Interviewer: What surface of the target does this binder cover?

Designer: Mostly a face of beta strands on a BclA C-terminal domain-containing protein from Thermoactinomycetaceae, where hydrophobic side chains lie among polar and charged ones. The binder is a nanobody, and both chains are numbered sequentially. Every structure and change in binding here is computed, not measured.

Interviewer: The target sequence is: MSPAVSADVFRSNSKRFLPNQTLTFTTVGNRQGVRVNRNRAGEINALITTRPGTYQIDWIVQSISSSPVVVELNINRGAIAYRYAEDKNDIDQLIGLNFVKLRKGSIIRLINRGQRALTVTAQAPGTIRSLLRIHRL

The starting nanobody is: QVQLVESGGGLVQAGGSLRLSCAASGIISRIKAMGWYRQAPGKERELVAGIDRKGRPLYYADSVKGRFTISRDNAKNTVYLQMNSLKPEDTAVYYCAALVLLRGLNTYWGQGTQVTVSS

Backbone model:
Amino acid sequence: MSPAVSADVFRSNSKRFLPNQTLTFTTVGNRQGVRVNRNRAGEINALITTRPGTYQIDWIVQSISSSPVVVELNINRGAIAYRYAEDKNDIDQLIGLNFVKLRKGSIIRLINRGQRALTVTAQAPGTIRSLLRIHRL
Amino acid sequence: QVQLVESGGGLVQAGGSLRLSCAASGIISRIKAMGWYRQAPGKERELVAGIDRKGRPLYYADSVKGRFTISRDNAKNTVYLQMNSLKPEDTAVYYCAALVLLRGLNTYWGQGTQVTVSS
């Protein structure tokens, strides 16, 4: 029986992220065998692997923006960028699904790489507005 | 609770085609994305293709790009994987998966359907 290695972090309130800002999260959901990094404000800005292996990395960002949005999955300094068309009448749901081989100590972040601020938000009060999950296979 | 039922697997000669189907039921309004994974004996499960609720493809593995097409029919709550130009290395059990956001992010799996490509 292998120990589980997984974590999810999520944001339950709205926040605006400028171009090239790292998206942050307010809350740790499950966490086993994964380190979290926090900024000075106490918000989670990275997940850090403690074991090498193949990881499934899933993320969801619910946002409003007046222009096409780009959310980058950033691992160490390597980038996998995502671009989604915006529906100006509704909050868009940007979703990333990734299957990545990682070394121990890999640093995993989401970054706004769009040209405008990205507001992470949702229409329903109290709902999860963004989430980043990693799961070692 | 989400239930996923795959169909369409089978035996096919190299160069042939198959179409896999995955019908979703249950709390389908909470499904954020669906996709296909595959696992060959002795290998890790790998993501093959993913699709969002609006029918936009989210991902194709490099090994299948240009040969496989993911699509969906929202009226039937069904996701398809059209597999063309099949190769022996595509032989695997193919699993439908649904990404569901409730209290957290959960992945629901179908039972799997065998695809065997003979040379």
């Amino acid at each position: 029986m292998s120990p589980a290695v997984s974590a999810d972090v999520f944001r339950s309130n709205s926040k605006r992220f400028l171009p090239n800002q790292t998206l942050t999260f307010t809350t740790v959901g499950n966490r086993q065998g994964v380190r979290v990094n926090r900024n000075r404000a106490g918000e989670i800005n990275a997940l850090i692997t403690t074991r090498p292996g193949t990881y499934q990395i899933d993320w969801i960002v619910q946002s409003i923006s007046s222009s096409p949005v780009v959310v980058e999955l950033n691992i160490n300094r390597g980038a996998i960028a995502y671009r989604y068309a915006e529906d100006k009448n509704d909050i868009d749901q940007l979703i990333g699904l990734n299957f990545v081989k990682l070394r121990k100590g890999s640093i995993i972040r989401l970054i706004n790489r769009g040209q405008r601020a990205l507001t992470v938000t949702a229409q329903a009060p109290g709902t999860i507005r963004s989430l980043l999950r990693i799961h070692r296979l | 609770q989400v239930q996923l039922v795959e169909s369409g697997g089978g035996l096919v000669q190299a160069g042939g085609s198959l179409r896999l189907s995955c019908a979703a039921s249950g709390i389908i309004s909470r499904i954020k994305a669906m996709g296909w994974y595959r696992q060959a004996p002795g290998k890790e499960r790998e993501l093959v293709a993913g699709i969002d609720r609006k029918g936009r493809p989210l991902y194709y593995a490099d090994s299948v790009k240009g040969r496989f097409t993911i699509s969906r029919d929202n009226a039937k709550n069904t996701v398809y994987l059209q597999m063309n130009s099949l190769k022996p290395e595509d032989t695997a059990v193919y699993y439908c998966a649904a990404l569901v956001l409730l209290r957290g992010l959960n992945t629901y799996w179908g039972q799997g359907t065998q695809v065997t490509v003979s040379s």

How do they meet?

Designer: The binder's Lys32 and Ala33 in CDR1 cover target Ile60, Gln93 and Ile95. In CDR2, Lys54 pairs with target Asp92, and Leu58 rests on target Ile95. CDR3 spans target Ile60, Ile128, Leu131 and Arg133, while framework Leu47 lies against target Leu97 and Phe99.

Interviewer: Does K32Q with N106Y weaken or strengthen binding?

Designer: It strengthens predicted binding, and this mutant becomes the incumbent, the design that further mutations build on. Like the lysine, Gln32 lies against target Ile60, but its amide also hydrogen-bonds to target Gln93. Position 106 in CDR3 only grazes target Arg133 either way. The new bond may help, though neither mutation is tested alone.

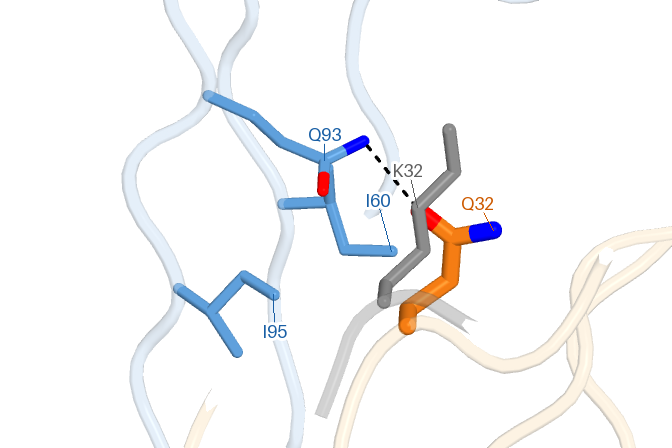
K32Q beside target Ile60, Gln93 and Ile95, with the old side chain gray, the new one orange and target residues blue. Each close-up shows one of several predicted models, with close polar atoms joined by dashes; the text goes by what most predictions agree on, which may be fewer bonds.

Interviewer: What do L58M, L102F and T107D do to binding?

Designer: They weaken it sharply in the prediction, leaving no reliable pose. In the incumbent, Leu58 covers target Ile95 and Leu97, Leu102 brushes target Ile128, and Thr107 hydrogen-bonds to target Arg133. An aspartate might seem a natural partner for arginine, but nothing here shows that pair forming.

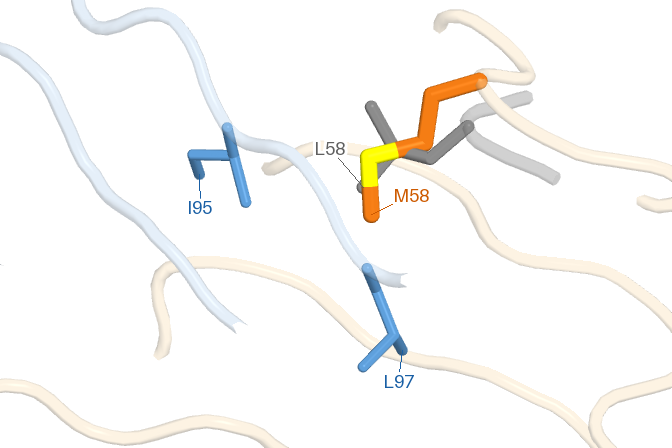
L58M with target Ile95 and Leu97.

Interviewer: What is your best estimate for A33P with Y106I: stronger, weaker or preserved binding?

Designer: Much weaker, by this estimate, and the binder cannot be placed with confidence. Its Ala33 normally sits against target Ile95, while Tyr106 hardly reaches target Arg133. Proline restricts the backbone and removes an amide hydrogen, so it may distort the end of CDR1.

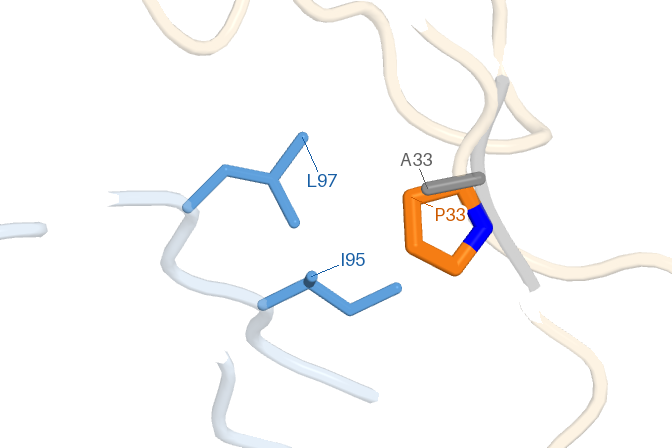
A33P laid onto the earlier design's pose, with target Ile95 and Leu97.

Interviewer: Does the mutant with D52M and Y59H retain, exceed or fall short of the incumbent's binding?

Designer: It is predicted to fall far short, with no dependable pose. Both CDR2 residues have only light contacts beforehand, Asp52 with target Ile95 and Tyr59 with target Leu97 and Phe99, which do not explain so large a loss.

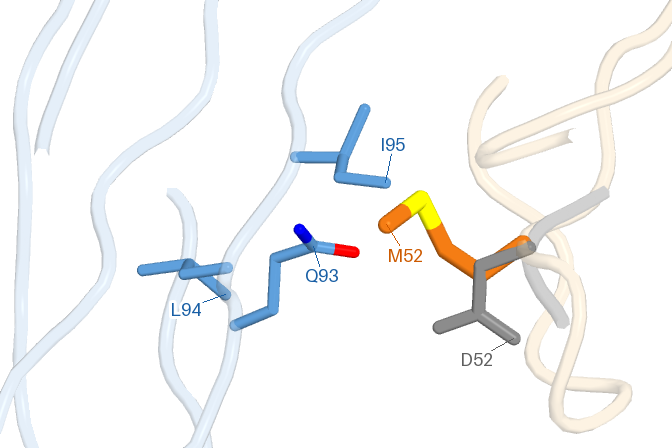
D52M laid onto the earlier design's pose, with target Gln93, Leu94 and Ile95.

Interviewer: Do R53S, P57I and L102G weaken or strengthen binding?

Designer: They strengthen modelled binding, and all three pass into the incumbent. In CDR2, Ser53 gives up the arginine's faint touch on target Gln93, and position 57 has no lasting contact either way. In CDR3, Gly102 skims target Ile128 as the leucine does. Binder Leu101 takes over from Leu105 against target Ile60, and binder Leu99 leaves target Asp58. The benefit may be indirect, through how the loops settle.

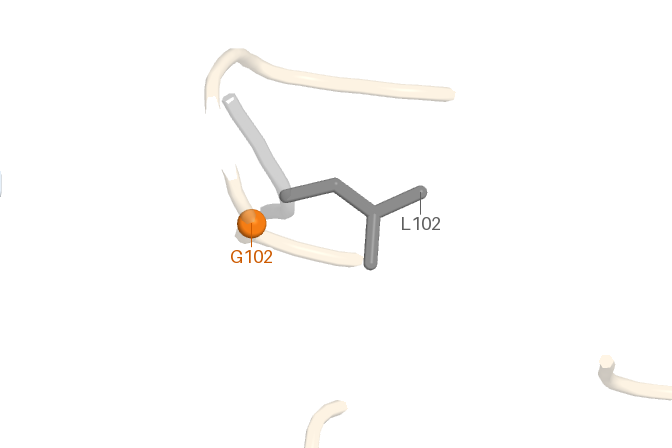
L102G, with no target residue near enough to be drawn.

Interviewer: What happens to binding with D52N, Y59F and G102N?

Designer: It drops steeply in the prediction. The incumbent's Tyr59 now rests on target Asn98 and Phe99, whereas Phe59, lacking the hydroxyl, keeps no stable contact. Both new asparagines touch the target only lightly. Binder Ala33 also comes off target Ile95, and framework Glu46 off target Phe99, so the loss extends beyond the mutated sites.

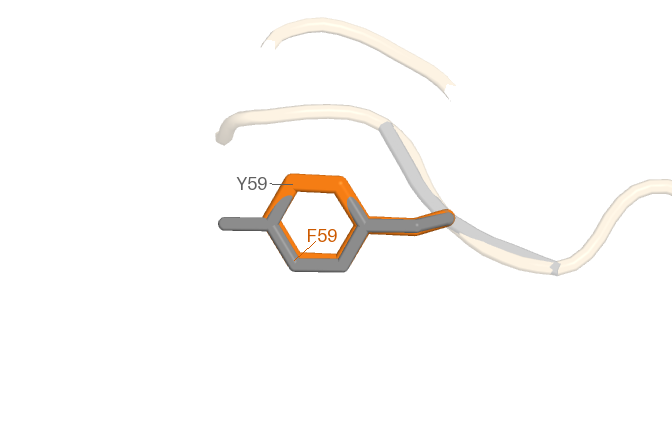
Y59F, with the old binder laid onto the new pose and no target residue near enough to be drawn.

Interviewer: Would you estimate that G50R with Y59N strengthens, weakens or preserves binding?

Designer: Weakens it greatly, by this estimate. Arg50 in CDR2 presses on target Leu97, which the glycine scarcely reaches, but brings its positive charge near target Arg83, probably at a cost. Asn59 hydrogen-bonds to that same target arginine, giving up the tyrosine's packing on target Asn98 and Phe99. Binder Ala33, Tyr37 and Glu46 lose contacts too.

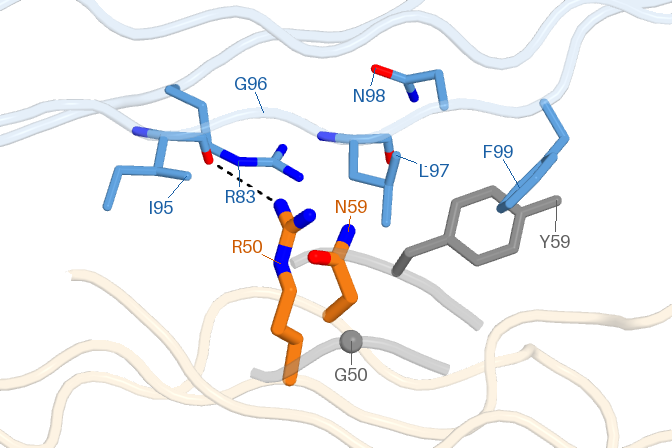
Y59N and G50R with target Arg83, Ile95, Gly96, Leu97, Asn98 and Phe99.

Interviewer: Does L58F with Y59I match, exceed or fall short of the incumbent?

Designer: Its computed binding falls far short, and no trustworthy pose emerges. Binder Leu58 and Tyr59 together cover target Ile95, Leu97, Asn98 and Phe99. Both replacements are hydrophobic, which suggests that this patch needs particular shapes as well as nonpolar surface.

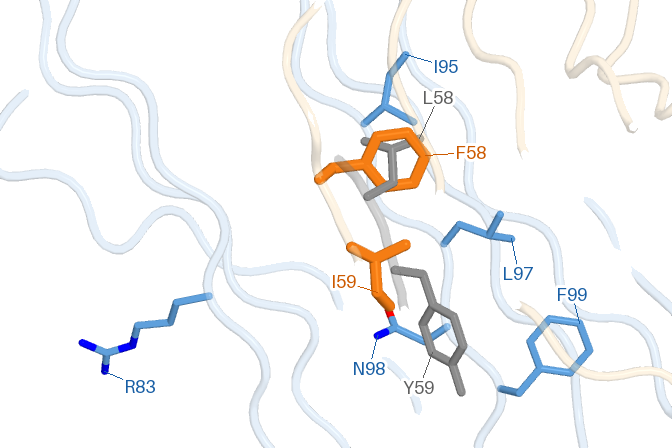
L58F and Y59I with target Arg83, Ile95, Leu97, Asn98 and Phe99.

Interviewer: Does D52V alone weaken or strengthen binding?

Designer: It weakens predicted binding severely, leaving the pose uncertain. The glancing contact of binder Asp52 with target Ile95 cannot account for that. Since the mutants carrying methionine or asparagine here also fare badly, I infer that the carboxylate may support the shape of CDR2.

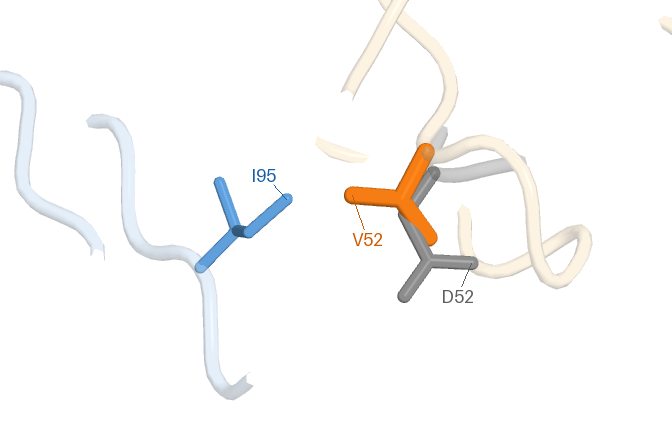
D52V beside target Ile95.

Interviewer: What does L58I do to binding?

Designer: It is predicted to weaken it greatly. Ile58 still covers target Ile95 and Leu97, but the backbone hydrogen bond to target Arg83 disappears. Binder Arg56 trades its bond to the backbone of target Gln93 for a salt bridge with target Glu86, and binder Tyr37 replaces Glu46 against target Phe99. Branching nearer the backbone may be enough to reseat CDR2.

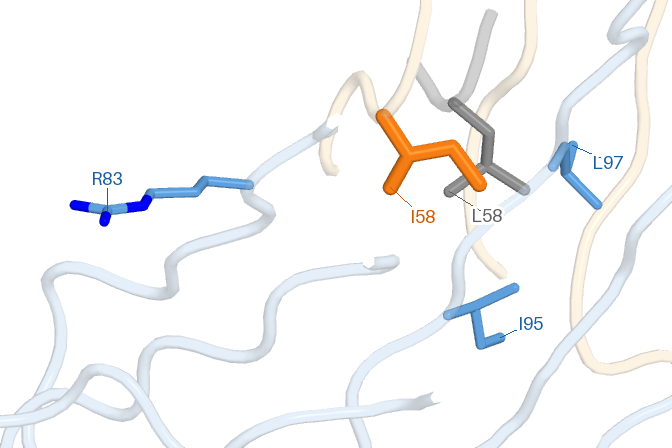
L58I with target Arg83, Ile95 and Leu97.

Interviewer: Your best estimate for T107M: does it strengthen, weaken or preserve binding?

Designer: It weakens it heavily, by this estimate, with no convincing placement of the binder. The hydroxyl of Thr107 in CDR3 can accept a hydrogen bond from target Arg133, and the longer, nonpolar methionine is a poor substitute. This single mutation suggests that a small, neutral, polar side chain suits the site.

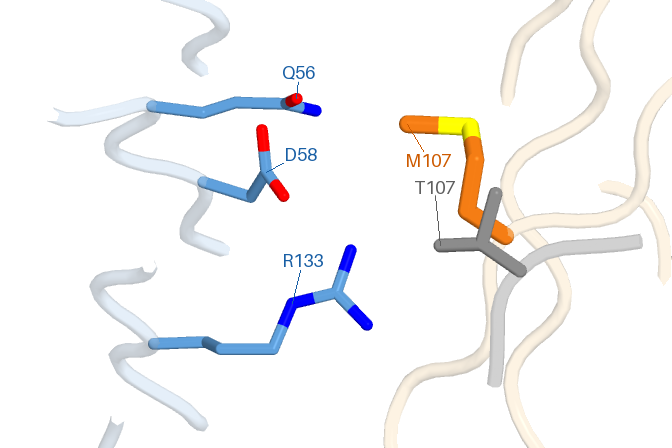
T107M with target Gln56, Asp58 and Arg133.

Interviewer: Does Q32N retain, exceed or fall short of the incumbent's binding?

Designer: It exceeds it in the prediction and becomes the incumbent. Asn32, shorter by a methylene, keeps the contact with target Ile60 and the hydrogen bond to target Gln93, and now nestles against that glutamine as well. The shorter amide seems to fit more snugly, although framework Tyr37 loses its hydrogen bond to target Gln56.

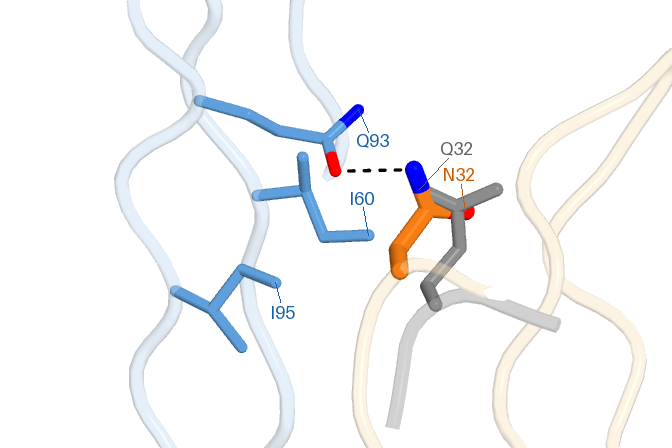
Q32N with target Ile60, Gln93 and Ile95.

Interviewer: Do K54R and L105M weaken or strengthen binding?

Designer: They weaken modelled binding by a wide margin. Arg54 keeps the salt bridge to target Asp92 and adds one to target Asp87. Met105 stays on target Leu131 and Arg133 but loses the backbone hydrogen bond to the latter. Binder Ala33, Glu44 and Glu46 also leave target Ile95, Leu137 and Phe99, respectively. Gains in the loops apparently cannot repay those losses.

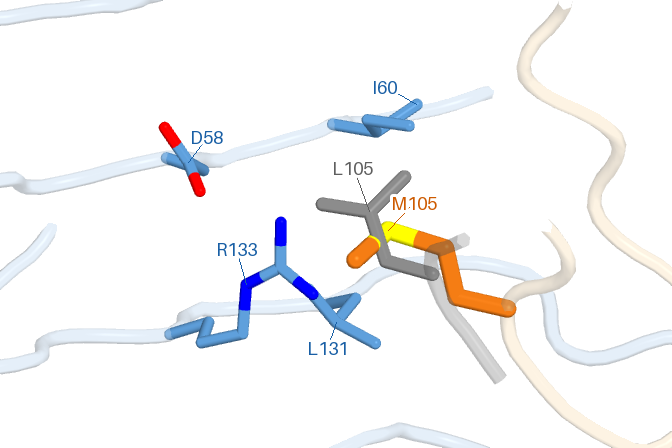
L105M with target Asp58, Ile60, Leu131 and Arg133.

Interviewer: What do N32Y, L58T and L101G do to binding?

Designer: Predicted binding is far weaker, and the pose shifts. Tyr32 moves to target Ile95, without the asparagine's bond to target Gln93. Thr58 meets target Phe99 instead of Ile95 and Leu97. Gly101 has no side chain to replace the leucine against target Ile60 and Ile128. Removing both leucines plausibly loosens the hydrophobic grip, though the bulky tyrosine could contribute.

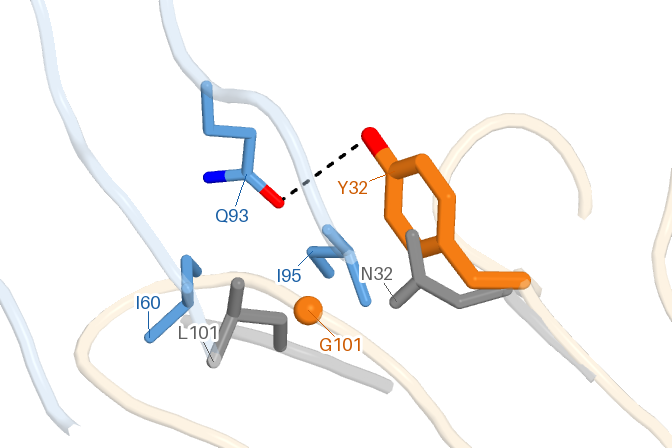
N32Y and L101G with target Ile60, Gln93 and Ile95, the old binder laid onto the new pose.

Interviewer: Would you expect L105K with T107R to strengthen, weaken or preserve binding?

Designer: I expect it to weaken greatly. The binder shifts, and Lys105 loses the leucine's hold on target Leu131 and Arg133. Arg107 forms a salt bridge with target Asp58, but sits near target Arg133 in place of the threonine's hydrogen bond. Added positive charge probably suits this neighbourhood poorly.

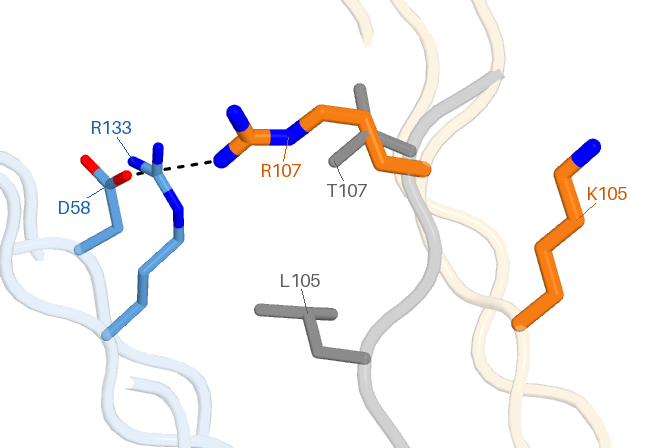
L105K and T107R with target Asp58 and Arg133, the old binder laid onto the new pose.

Interviewer: Does L101V with G102E equal, exceed or fall short of the incumbent?

Designer: It falls far short in computed binding. Val101 still reaches target Ile60 and Ile128, and Glu102 gains a backbone-to-backbone hydrogen bond with the latter. Those local contacts do not explain the drop, but binder Ala33, Glu44 and Glu46 again lose their packing, so the cost may lie across the interface.

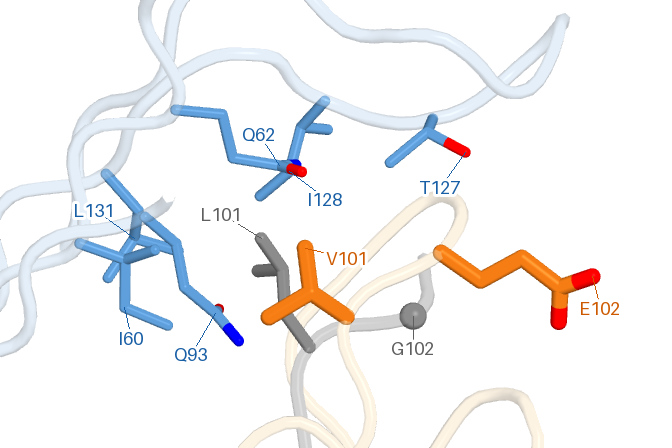
L101V and G102E with target Ile60, Gln62, Gln93, Thr127, Ile128 and Leu131.

Interviewer: Does N32D with G104N weaken or strengthen binding?

Designer: It weakens it sharply in the prediction. Asp32 keeps the hydrogen bond to target Gln93 but loses target Ile60, perhaps because a charge sits badly beside that hydrophobic residue. Asn104 in CDR3 only skims target Ile128 and Leu131, like the glycine, but may restrict the loop. Contacts gained elsewhere, including binder Tyr37 with target Gln56, do not rescue it.

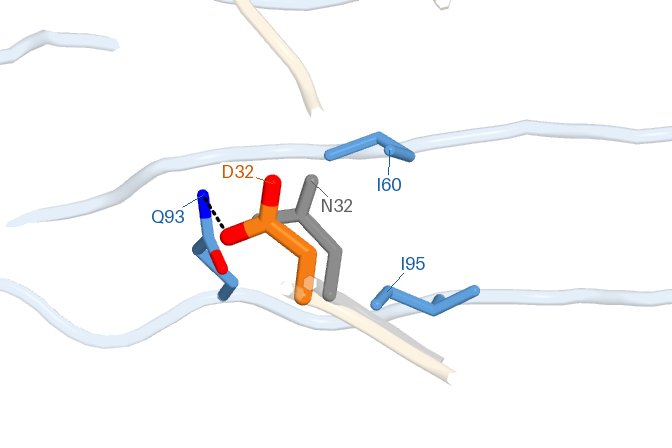
N32D with target Ile60, Gln93 and Ile95.

Interviewer: What do R103W, G104S and L105Y do to binding?

Designer: They greatly weaken modelled binding, and the binder moves. Trp103 reaches target Gly126, and Ser104 just brushes target Ile128. Tyr105 spreads onto target Asp8 and Ile128, hydrogen-bonding to the aspartate, but loses the backbone bond to target Arg133. Binder Ala33, Glu44 and Glu46 lose their packing, as though a bulkier CDR3 levers them away.

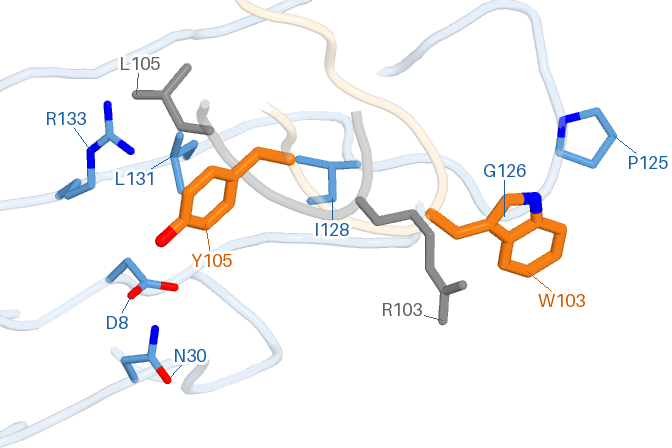
L105Y and R103W with target Asp8, Asn30, Pro125, Gly126, Ile128, Leu131 and Arg133.

Interviewer: Which design comes out best overall?

Designer: The incumbent carrying K32N, R53S, P57I, L102G and N106Y relative to the start. Its predicted binding is far better than the starting nanobody's, and its interface is modelled with confidence. Its sequence is: QVQLVESGGGLVQAGGSLRLSCAASGIISRINAMGWYRQAPGKERELVAGIDSKGRILYYADSVKGRFTISRDNAKNTVYLQMNSLKPEDTAVYYCAALVLGRGLYTYWGQGTQVTVSS

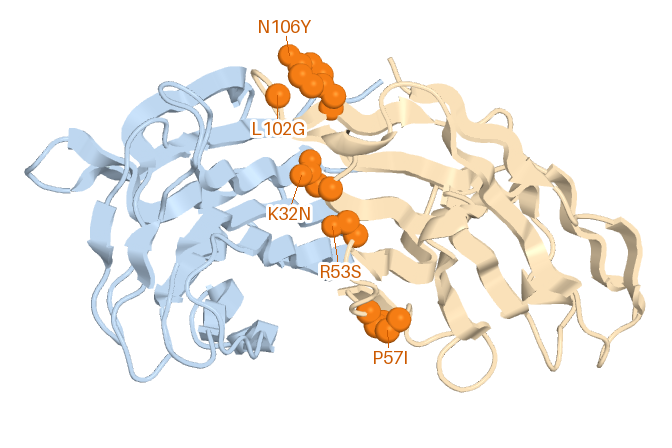
The whole final complex, with the target pale blue, the binder pale orange and side chains that differ from the start as orange spheres.

Interviewer: So what does this target want from a binder?

Designer: The predictions favor closely fitted cover for its hydrophobic face: binder Ala33 and Leu58 on target Ile95, binder Leu47 and Tyr59 on target Leu97 and Phe99, binder Leu101 on target Ile60 and Ile128, and binder Leu105 on target Leu131. Around that, they favor a short neutral amide at binder position 32 for target Gln93, basic Lys54 and Arg56 for target Asp92, and Thr107 and the Leu105 backbone for target Arg133. They also favor keeping binder Asp52, despite its light contact.

They disfavor reshaping Leu58 and, with less certainty because those mutations come in groups, adding bulk to the tip of CDR3 or positive charge near target Arg83 or Arg133. A new loop contact tends to be a poor trade when binder Ala33 and the framework glutamates lose their places on the target.